# Fitting a nanobody to an ABC transporter ATPase

On this ABC transporter ATPase from Flavobacteriaceae, the nanobody covers one face of a helix, a neighbouring strand and the N-terminal segment.

Target sequence: MFTQYKELPNESRVWVYQADREFTQEEIEHVSAKALLFIENWTRHGDDLKGSFTIKYNQFLVLAVDEGFNNVSGCSIDASVRFVQELEKELQVDLMDKMNVSFKDGENINIVKLTDFQKFAKDKKITSETIVFNNMVATKADFETIWEVPASKSWHKRFLV

Starting nanobody: DVQLVESGGGLVQPGGSLRLSCAASGFTLSTYLTGWFRQAPGKEREFIGAIVIIGGSTFYAVSVKGRFTISRDNSKNTLYLQMNSLRPEDTAVYYCAALKVGPGGDFQFDYWGQGTLVTVSS

A model of the two together, with the target as the first chain:
């Protein structure tokens, strides 16, 4: 069952999917309509999950569930993965490649492979103050506070020299 | 001064048809993602379907797909819901809603109509 993202509790569980490119405005509308339909029908063992989604920077799809209402199961998570894979096919976009790393360069968000991110950090083109995206955050609270942070405050710090 | 007003609700027999209208004022409807929700007595509000801004593609919940059709008349600034093959379980208050997609694709339904009652009964 769909609810608005702002209405979800701060402890809601989240999954962040990073696209390998910006969505177009038409794609934002398509993704939004498809996410609404998916969440409306999203269940655990036949019972409704209470969830939402949001999109950030035309590039990050966030799925969210109020586990205080009903917990997810392995089957619930598998259904959400299939939904994301369907979007990948429809849009010809990668949403699930964990080797893609995003960082800010001025107002722009750059995406590079992890190996290139490491090279940029070694060359000091990426520093402790470079804004990165911790897509491993698992709660709405963490998504809103520690998702978009300096590299020194994320798992990215392991590559800083 | 932004307003959405639903009309066209009423009593209809099972298997019948009804067309709902949602008139927008204070904004241009075609610049918003717009859609329909319904709420049956004692139940949570249910998403029925939407029409997108670009291209006018329509999306429907499984419960109404093939029976309901969403359309938009930009010259009248009005959203429509054509309901065919109505069933008693379609009895609900029907709401139209509009959202503005904000910077970065941020998305929430900001504007809601007051609702129109549809009763499907013999």
């Amino acid at each position: 069952m769909f609810t608005q993202y702002k209405e979800l509790p701060n402890e809601s569980r989240v999954w962040v999917y990073q696209a390998d490119r910006e969505f177009t405005q038409e794609e934002i509308e398509h993704v939004s309509a498809k996410a609404l339909l998916f969440i409306e029908n999203w269940t655990r063992h036949g019972d409704d999950l209470k969830g939402s989604f949001t999109i950030k920077y035309n590039q990050f799809l966030v799925l969210a569930v109020d586990e205080g209402f009903n917990n997810v199961s392995g089957c619930s998570i598998d259904a959400s993965v299939r939904f994301v894979q369907e979007l990948e096919k429809e849009l010809q976009v990668d949403l699930m490649d964990k080797m893609n790393v995003s960082f800010k360069d001025g107002e722009n968000i750059n995406i590079v492979k992890l190996t290139d991110f490491q090279k940029f950090a070694k060359d000091k083109k990426i520093t402790s103050e470079t804004i990165v995206f911790n897509n491993m955050v698992a709660t709405k609270a963490d998504f809103e506070t520690i998702w978009e942070v300096p590299a020194s405050k994320s798992w990215h710090k392991r590559f800083l020299v | 001064d932004v307003q959405l007003v639903e009309s066209g609700g009423g009593l209809v027999q099972p298997g019948g048809s009804l067309r709902l209208s949602c008139a927008a004022s204070g904004f241009t409807l075609s610049t918003y993602l717009t859609g329909w929700f319904r709420q049956a007595p004692g139940k949570e509000r249910e998403f029925i379907g939407a029409i997108v801004i670009i291209g006018g593609s329509t999306f429907y919940a499984v419960s109404v797909k093939g029976r309901f059709t969403i359309s938009r008349d930009n010259s009248k600034n009005t959203l429509y819901l054509q309901m065919n093959s109505l069933r008693p379980e379609d009895t609900a208050v029907y709401y139209c809603a509009a959202l503005k997609v904000g910077p970065g694709g941020d998305f929430q339904f900001d504007y809601w109509g007051q609702g129109t009652l549809v009763t499907v009964s013999s």

All structures and outcomes here are computed, not measured. Numbering runs sequentially along each chain and follows no antibody scheme. Each candidate adds substitutions to the parent, the best nanobody so far.

## L33R/V52P/F107W/F109L

Problem: Is L33R/V52P/F107W/F109L beneficial, detrimental or neutral?

Solution: Detrimental, by prediction. The pose changes, binder positions 33 and 52 leave target E29, and position 109 loses its contacts. Binder W107 takes over target F2 and Q4, abandoning S32 and F53.

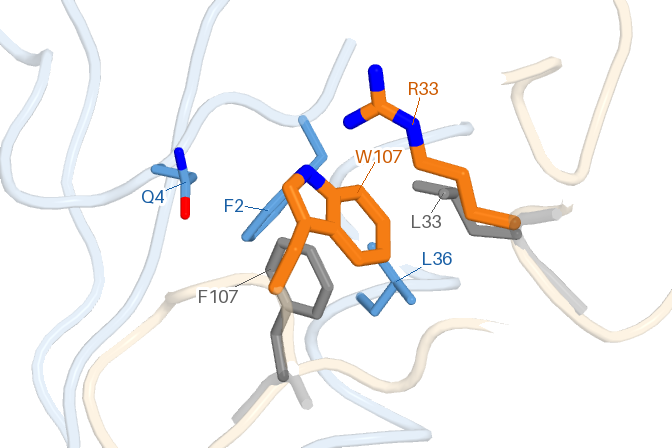
F107W and L33R near target F2, Q4 and L36, with the parent overlaid on the new pose (old side chains gray, new orange, target residues blue). The close-ups each come from a single predicted structure, whose polar contacts are dashed; the text goes by what most predictions agree on, which may be fewer bonds.

## I53R/G104Y/F107T

Problem: Would the I53R/G104Y/F107T candidate lose grip?

Solution: No, its predicted grip stays about the same. Binder R53 forms a salt bridge with target E29, and Y104 rests against target Y57. These gains may offset the packing lost with the small T107. The parent stays.

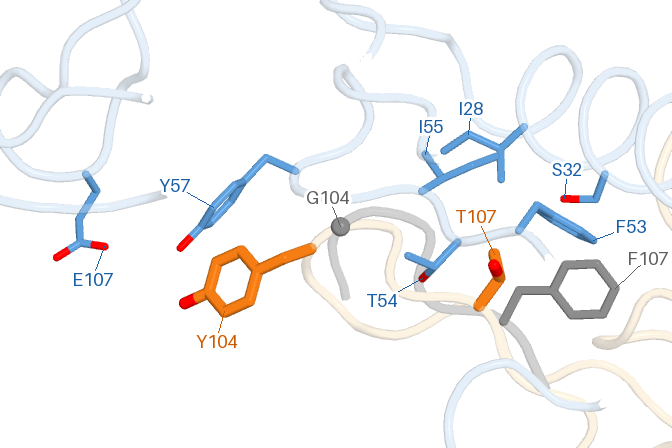
F107T and G104Y near target S32, F53 and Y57.

## G105S/F107P/Q108S/F109I

Problem: Does G105S/F107P/Q108S/F109I hold on as well as the parent?

Solution: Yes, about as well in the model, so the parent remains. Two aromatic rings disappear, but binder P107 still meets target F53, and I109 keeps the backbone hydrogen bond to target Q4.

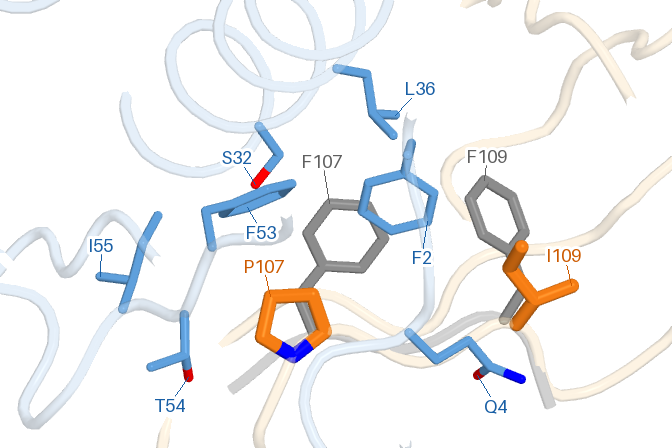
F107P and F109I near target Q4, F53 and T54.

## F59T/G105D/Q108Y/F109Y

Problem: How would binding shift with F59T/G105D/Q108Y/F109Y?

Solution: It is predicted to weaken sharply. Binder F59 lies across target H30, A33, K34 and L37, whereas threonine reaches only L37. Uncovering the helix may outweigh gains such as the salt bridge from D105 to target K56.

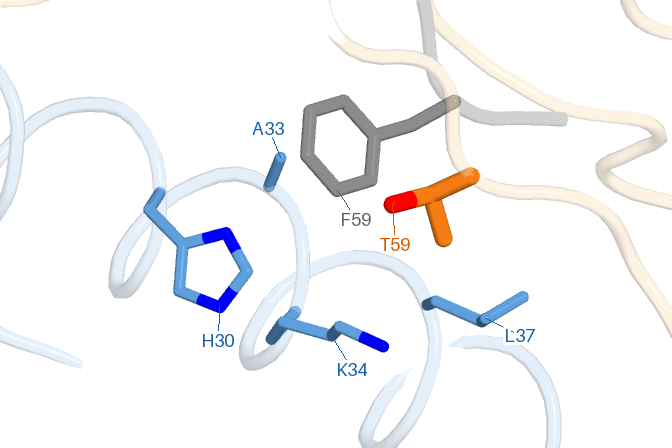
F59T near target H30, A33, K34 and L37.

## I53R/G105I/F109M

Problem: Would I53R/G105I/F109M strengthen the grip?

Solution: No, the modelled grip weakens. Binder R53 again pairs with target E29, but I105 loses the backbone hydrogen bond to target N58, and M109 gives up target F2 and L36. Branched isoleucine may fit poorly where the loop had glycine.

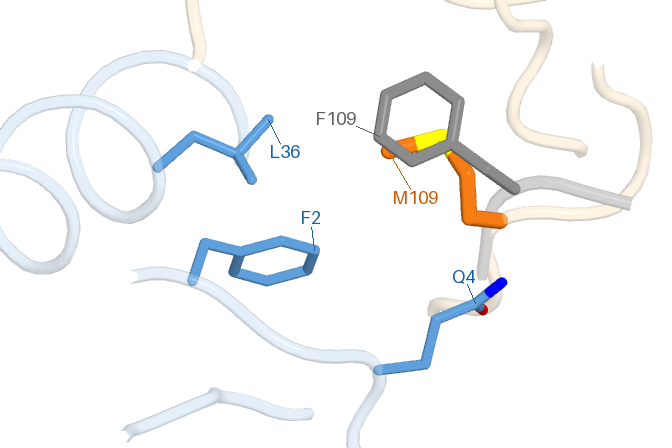
F109M near target F2, Q4 and L36.

## I53R/I54L/F107R

Problem: Which label fits I53R/I54L/F107R: beneficial, detrimental or neutral?

Solution: The prediction is detrimental. Despite the R53 salt bridge, binder L54 only grazes target E29, losing a backbone hydrogen bond. Charged R107 leaves the hydrophobic target L36 and F53 for I28 and the strand.

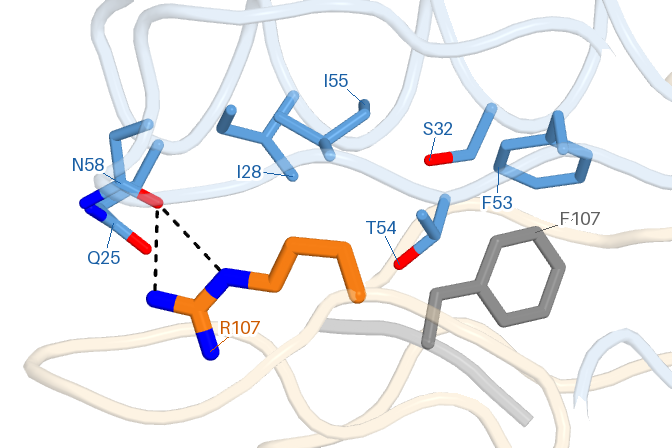
F107R near target I28, T54, I55 and N58.

## L33E/I53E/I54D/F59Y

Problem: If L33E/I53E/I54D/F59Y were made, would it lose grip?

Solution: Yes, its predicted grip loosens greatly. No reliable pose emerges, so contacts cannot explain why. Three acidic side chains replace residues that touched target E29, making charge repulsion plausible.

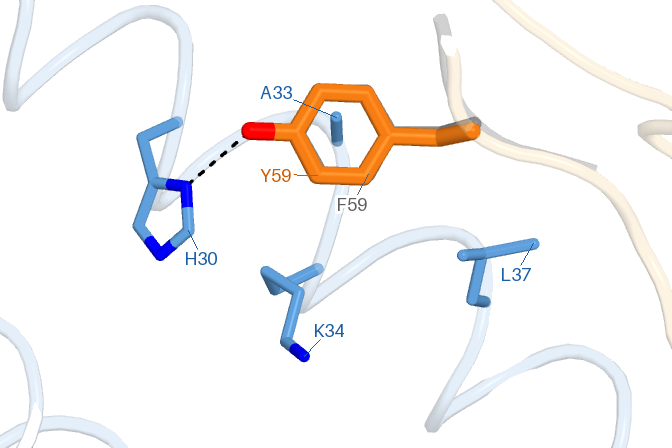
F59Y with target H30, A33, K34 and L37.

## L33M/V52E/F107Y

Problem: Does L33M/V52E/F107Y still hold the target as well?

Solution: No, it is expected to hold less well. Binder M33 covers more of the helix, but E52 brings negative charge beside target E29, probably at a cost. Binder Y107 also shifts toward target I28, I55 and N58.

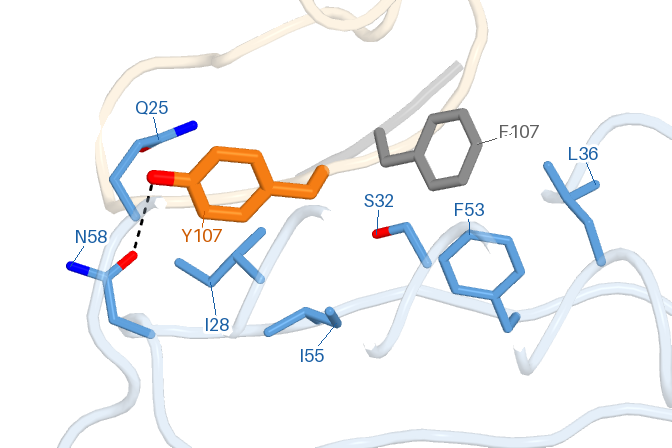
F107Y near target I28, I55 and N58.

## V52I/D106A/F107Y/F109P

Problem: What happens to binding with V52I/D106A/F107Y/F109P?

Solution: Computed binding weakens. Binder A106 loses backbone pairing with target I55. Proline has no backbone NH, which may explain why P109 drops the hydrogen bond to target Q4.

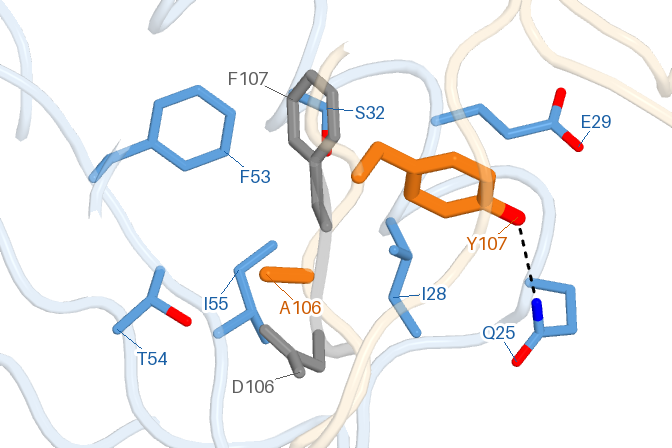
F107Y and D106A near target S32, T54 and I55.

## I53Y/G104S/D106Q/Q108P

Problem: Would I53Y/G104S/D106Q/Q108P tighten the hold?

Solution: No, the predicted hold is far weaker. In the parent, G104 and D106 pair with the target backbone. The substitutions may disturb that arrangement, but the pose is too uncertain to tell.

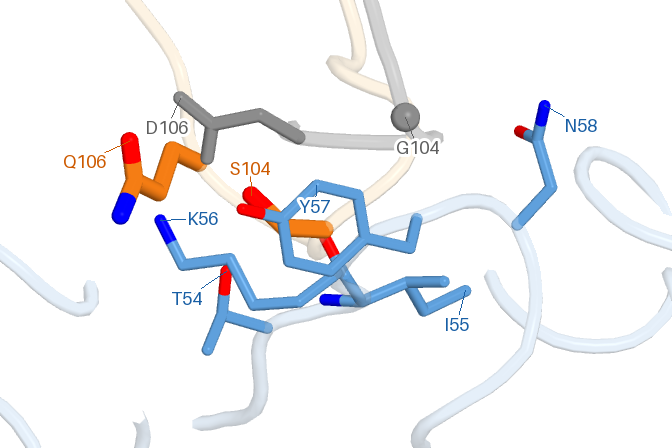
D106Q and G104S overlaid on the parent's pose, near target I55, Y57 and N58.

## L33M/P103L/F109I

Problem: Would you call L33M/P103L/F109I beneficial, detrimental or neutral?

Solution: Strongly beneficial, by prediction, and it becomes the parent. Binder M33, long and flexible, reaches target A33 as well as E29. Binder I109 keeps the backbone bond to target Q4 and nestles against it, while L103 makes no lasting contact. Extra helix packing may help, but no substitution is tested alone.

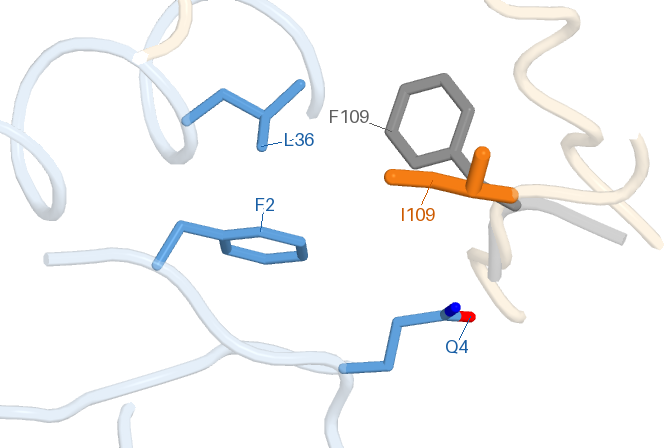
F109I near target F2, Q4 and L36.

## V52I/I54V/G105N/D106F

Problem: Would V52I/I54V/G105N/D106F loosen this parent's grip?

Solution: Yes, the modelled grip loosens greatly. Binder N105 gains hydrogen bonds to target I55 and N58, but V54, F106 and I109 lose theirs to target E29, the strand and Q4, respectively. The losses seem to dominate.

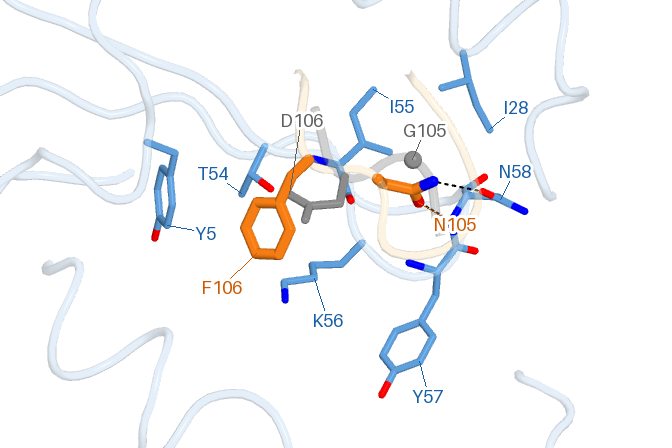
G105N and D106F near target T54, I55 and N58.

## V52T/G102R/G105S/D110E

Problem: Does V52T/G102R/G105S/D110E hold on as well as the parent?

Solution: Yes, and it is predicted to hold better, becoming the parent. Binder T52 stays against target E29, and the other new residues make little or no contact. The benefit may be indirect: unchanged binder V101 gains a backbone hydrogen bond to target Q25 and packing against E29 and S32.

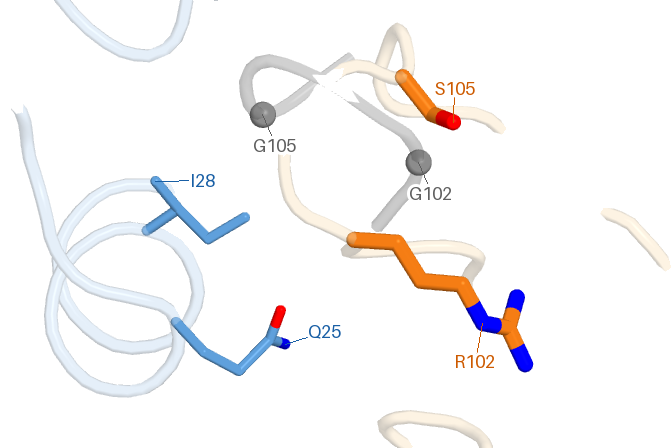
G105S and G102R near target Q25 and I28, with the old binder overlaid on the new pose.

## I54Y/L99I/V101Y/F107L

Problem: How would binding respond to I54Y/L99I/V101Y/F107L?

Solution: It is expected to weaken greatly. Binder Y101 and L103 both lose their backbone bonds to target Q25, and L107 retains only target F53. Tyrosine may be too bulky for the space valine occupied.

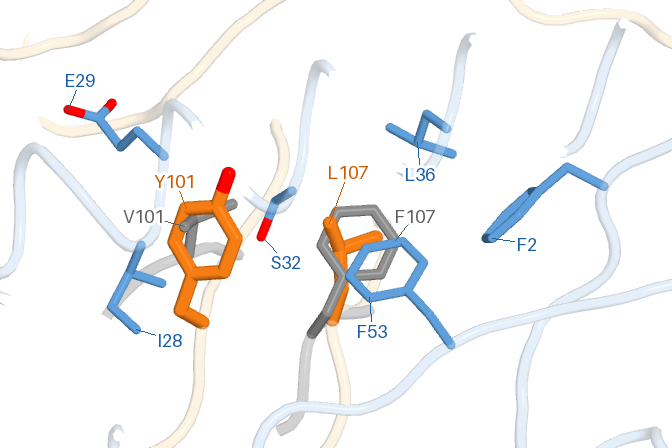
V101Y and F107L near target I28, E29, S32 and F53.

## I53V/I54V/F59V/I109V

Problem: Would I53V/I54V/F59V/I109V strengthen binding?

Solution: No, predicted binding falls steeply. Binder V53 and V59 keep their partners, but V54 only brushes target E26 and E29, and V109 releases target Q4. The smaller side chains probably fill the interface less completely.

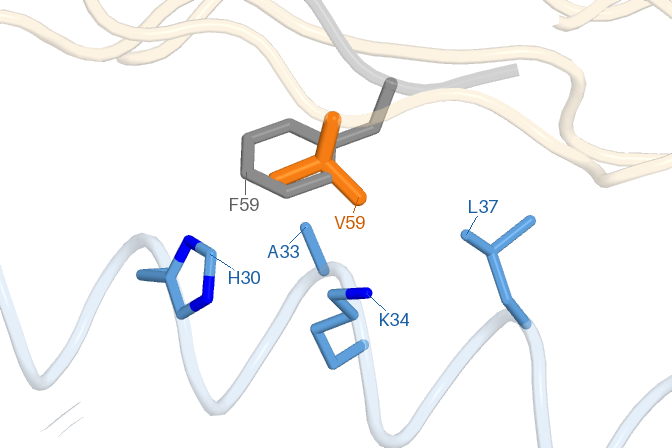
F59V near target H30, A33, K34 and L37.

## What the target wants

The best design carries L33M/V52T/G102R/P103L/G105S/F109I/D110E, and its confidently modelled interface ranks far above the start.

Final nanobody: DVQLVESGGGLVQPGGSLRLSCAASGFTLSTYMTGWFRQAPGKEREFIGAITIIGGSTFYAVSVKGRFTISRDNSKNTLYLQMNSLRPEDTAVYYCAALKVRLGSDFQIEYWGQGTLVTVSS

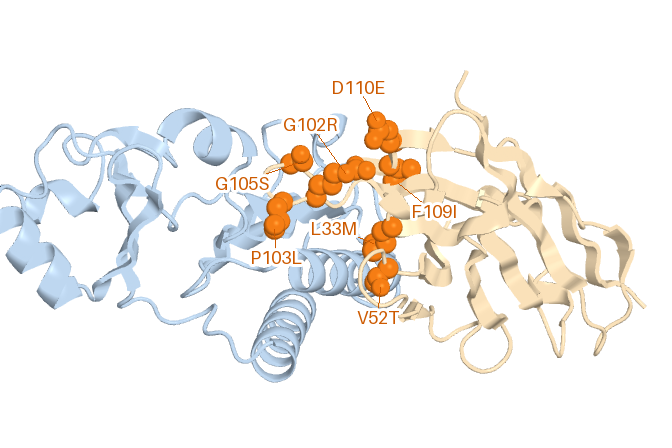
The final complex, with the target pale blue, the binder pale orange and substituted side chains as orange spheres.

Along the helix, the predictions favor hydrophobic binder residues: methionine at 33, isoleucine at 53 and 54, and phenylalanine at 59, with a small uncharged residue at 52. In CDR3, they favor compact V101 against the helix, V101 and L103 backbones bonded to target Q25, and acidic D106 beside target K56. Aromatic F107 covers target F2, S32, L36 and F53, while I109 holds target Q4.

Because substitutions come in groups, these preferences are inferences. The predictions argue against acidic side chains near target E29, smaller residues at binder positions 54 and 59, and loop changes that break the backbone bonds to target Q4 or Q25.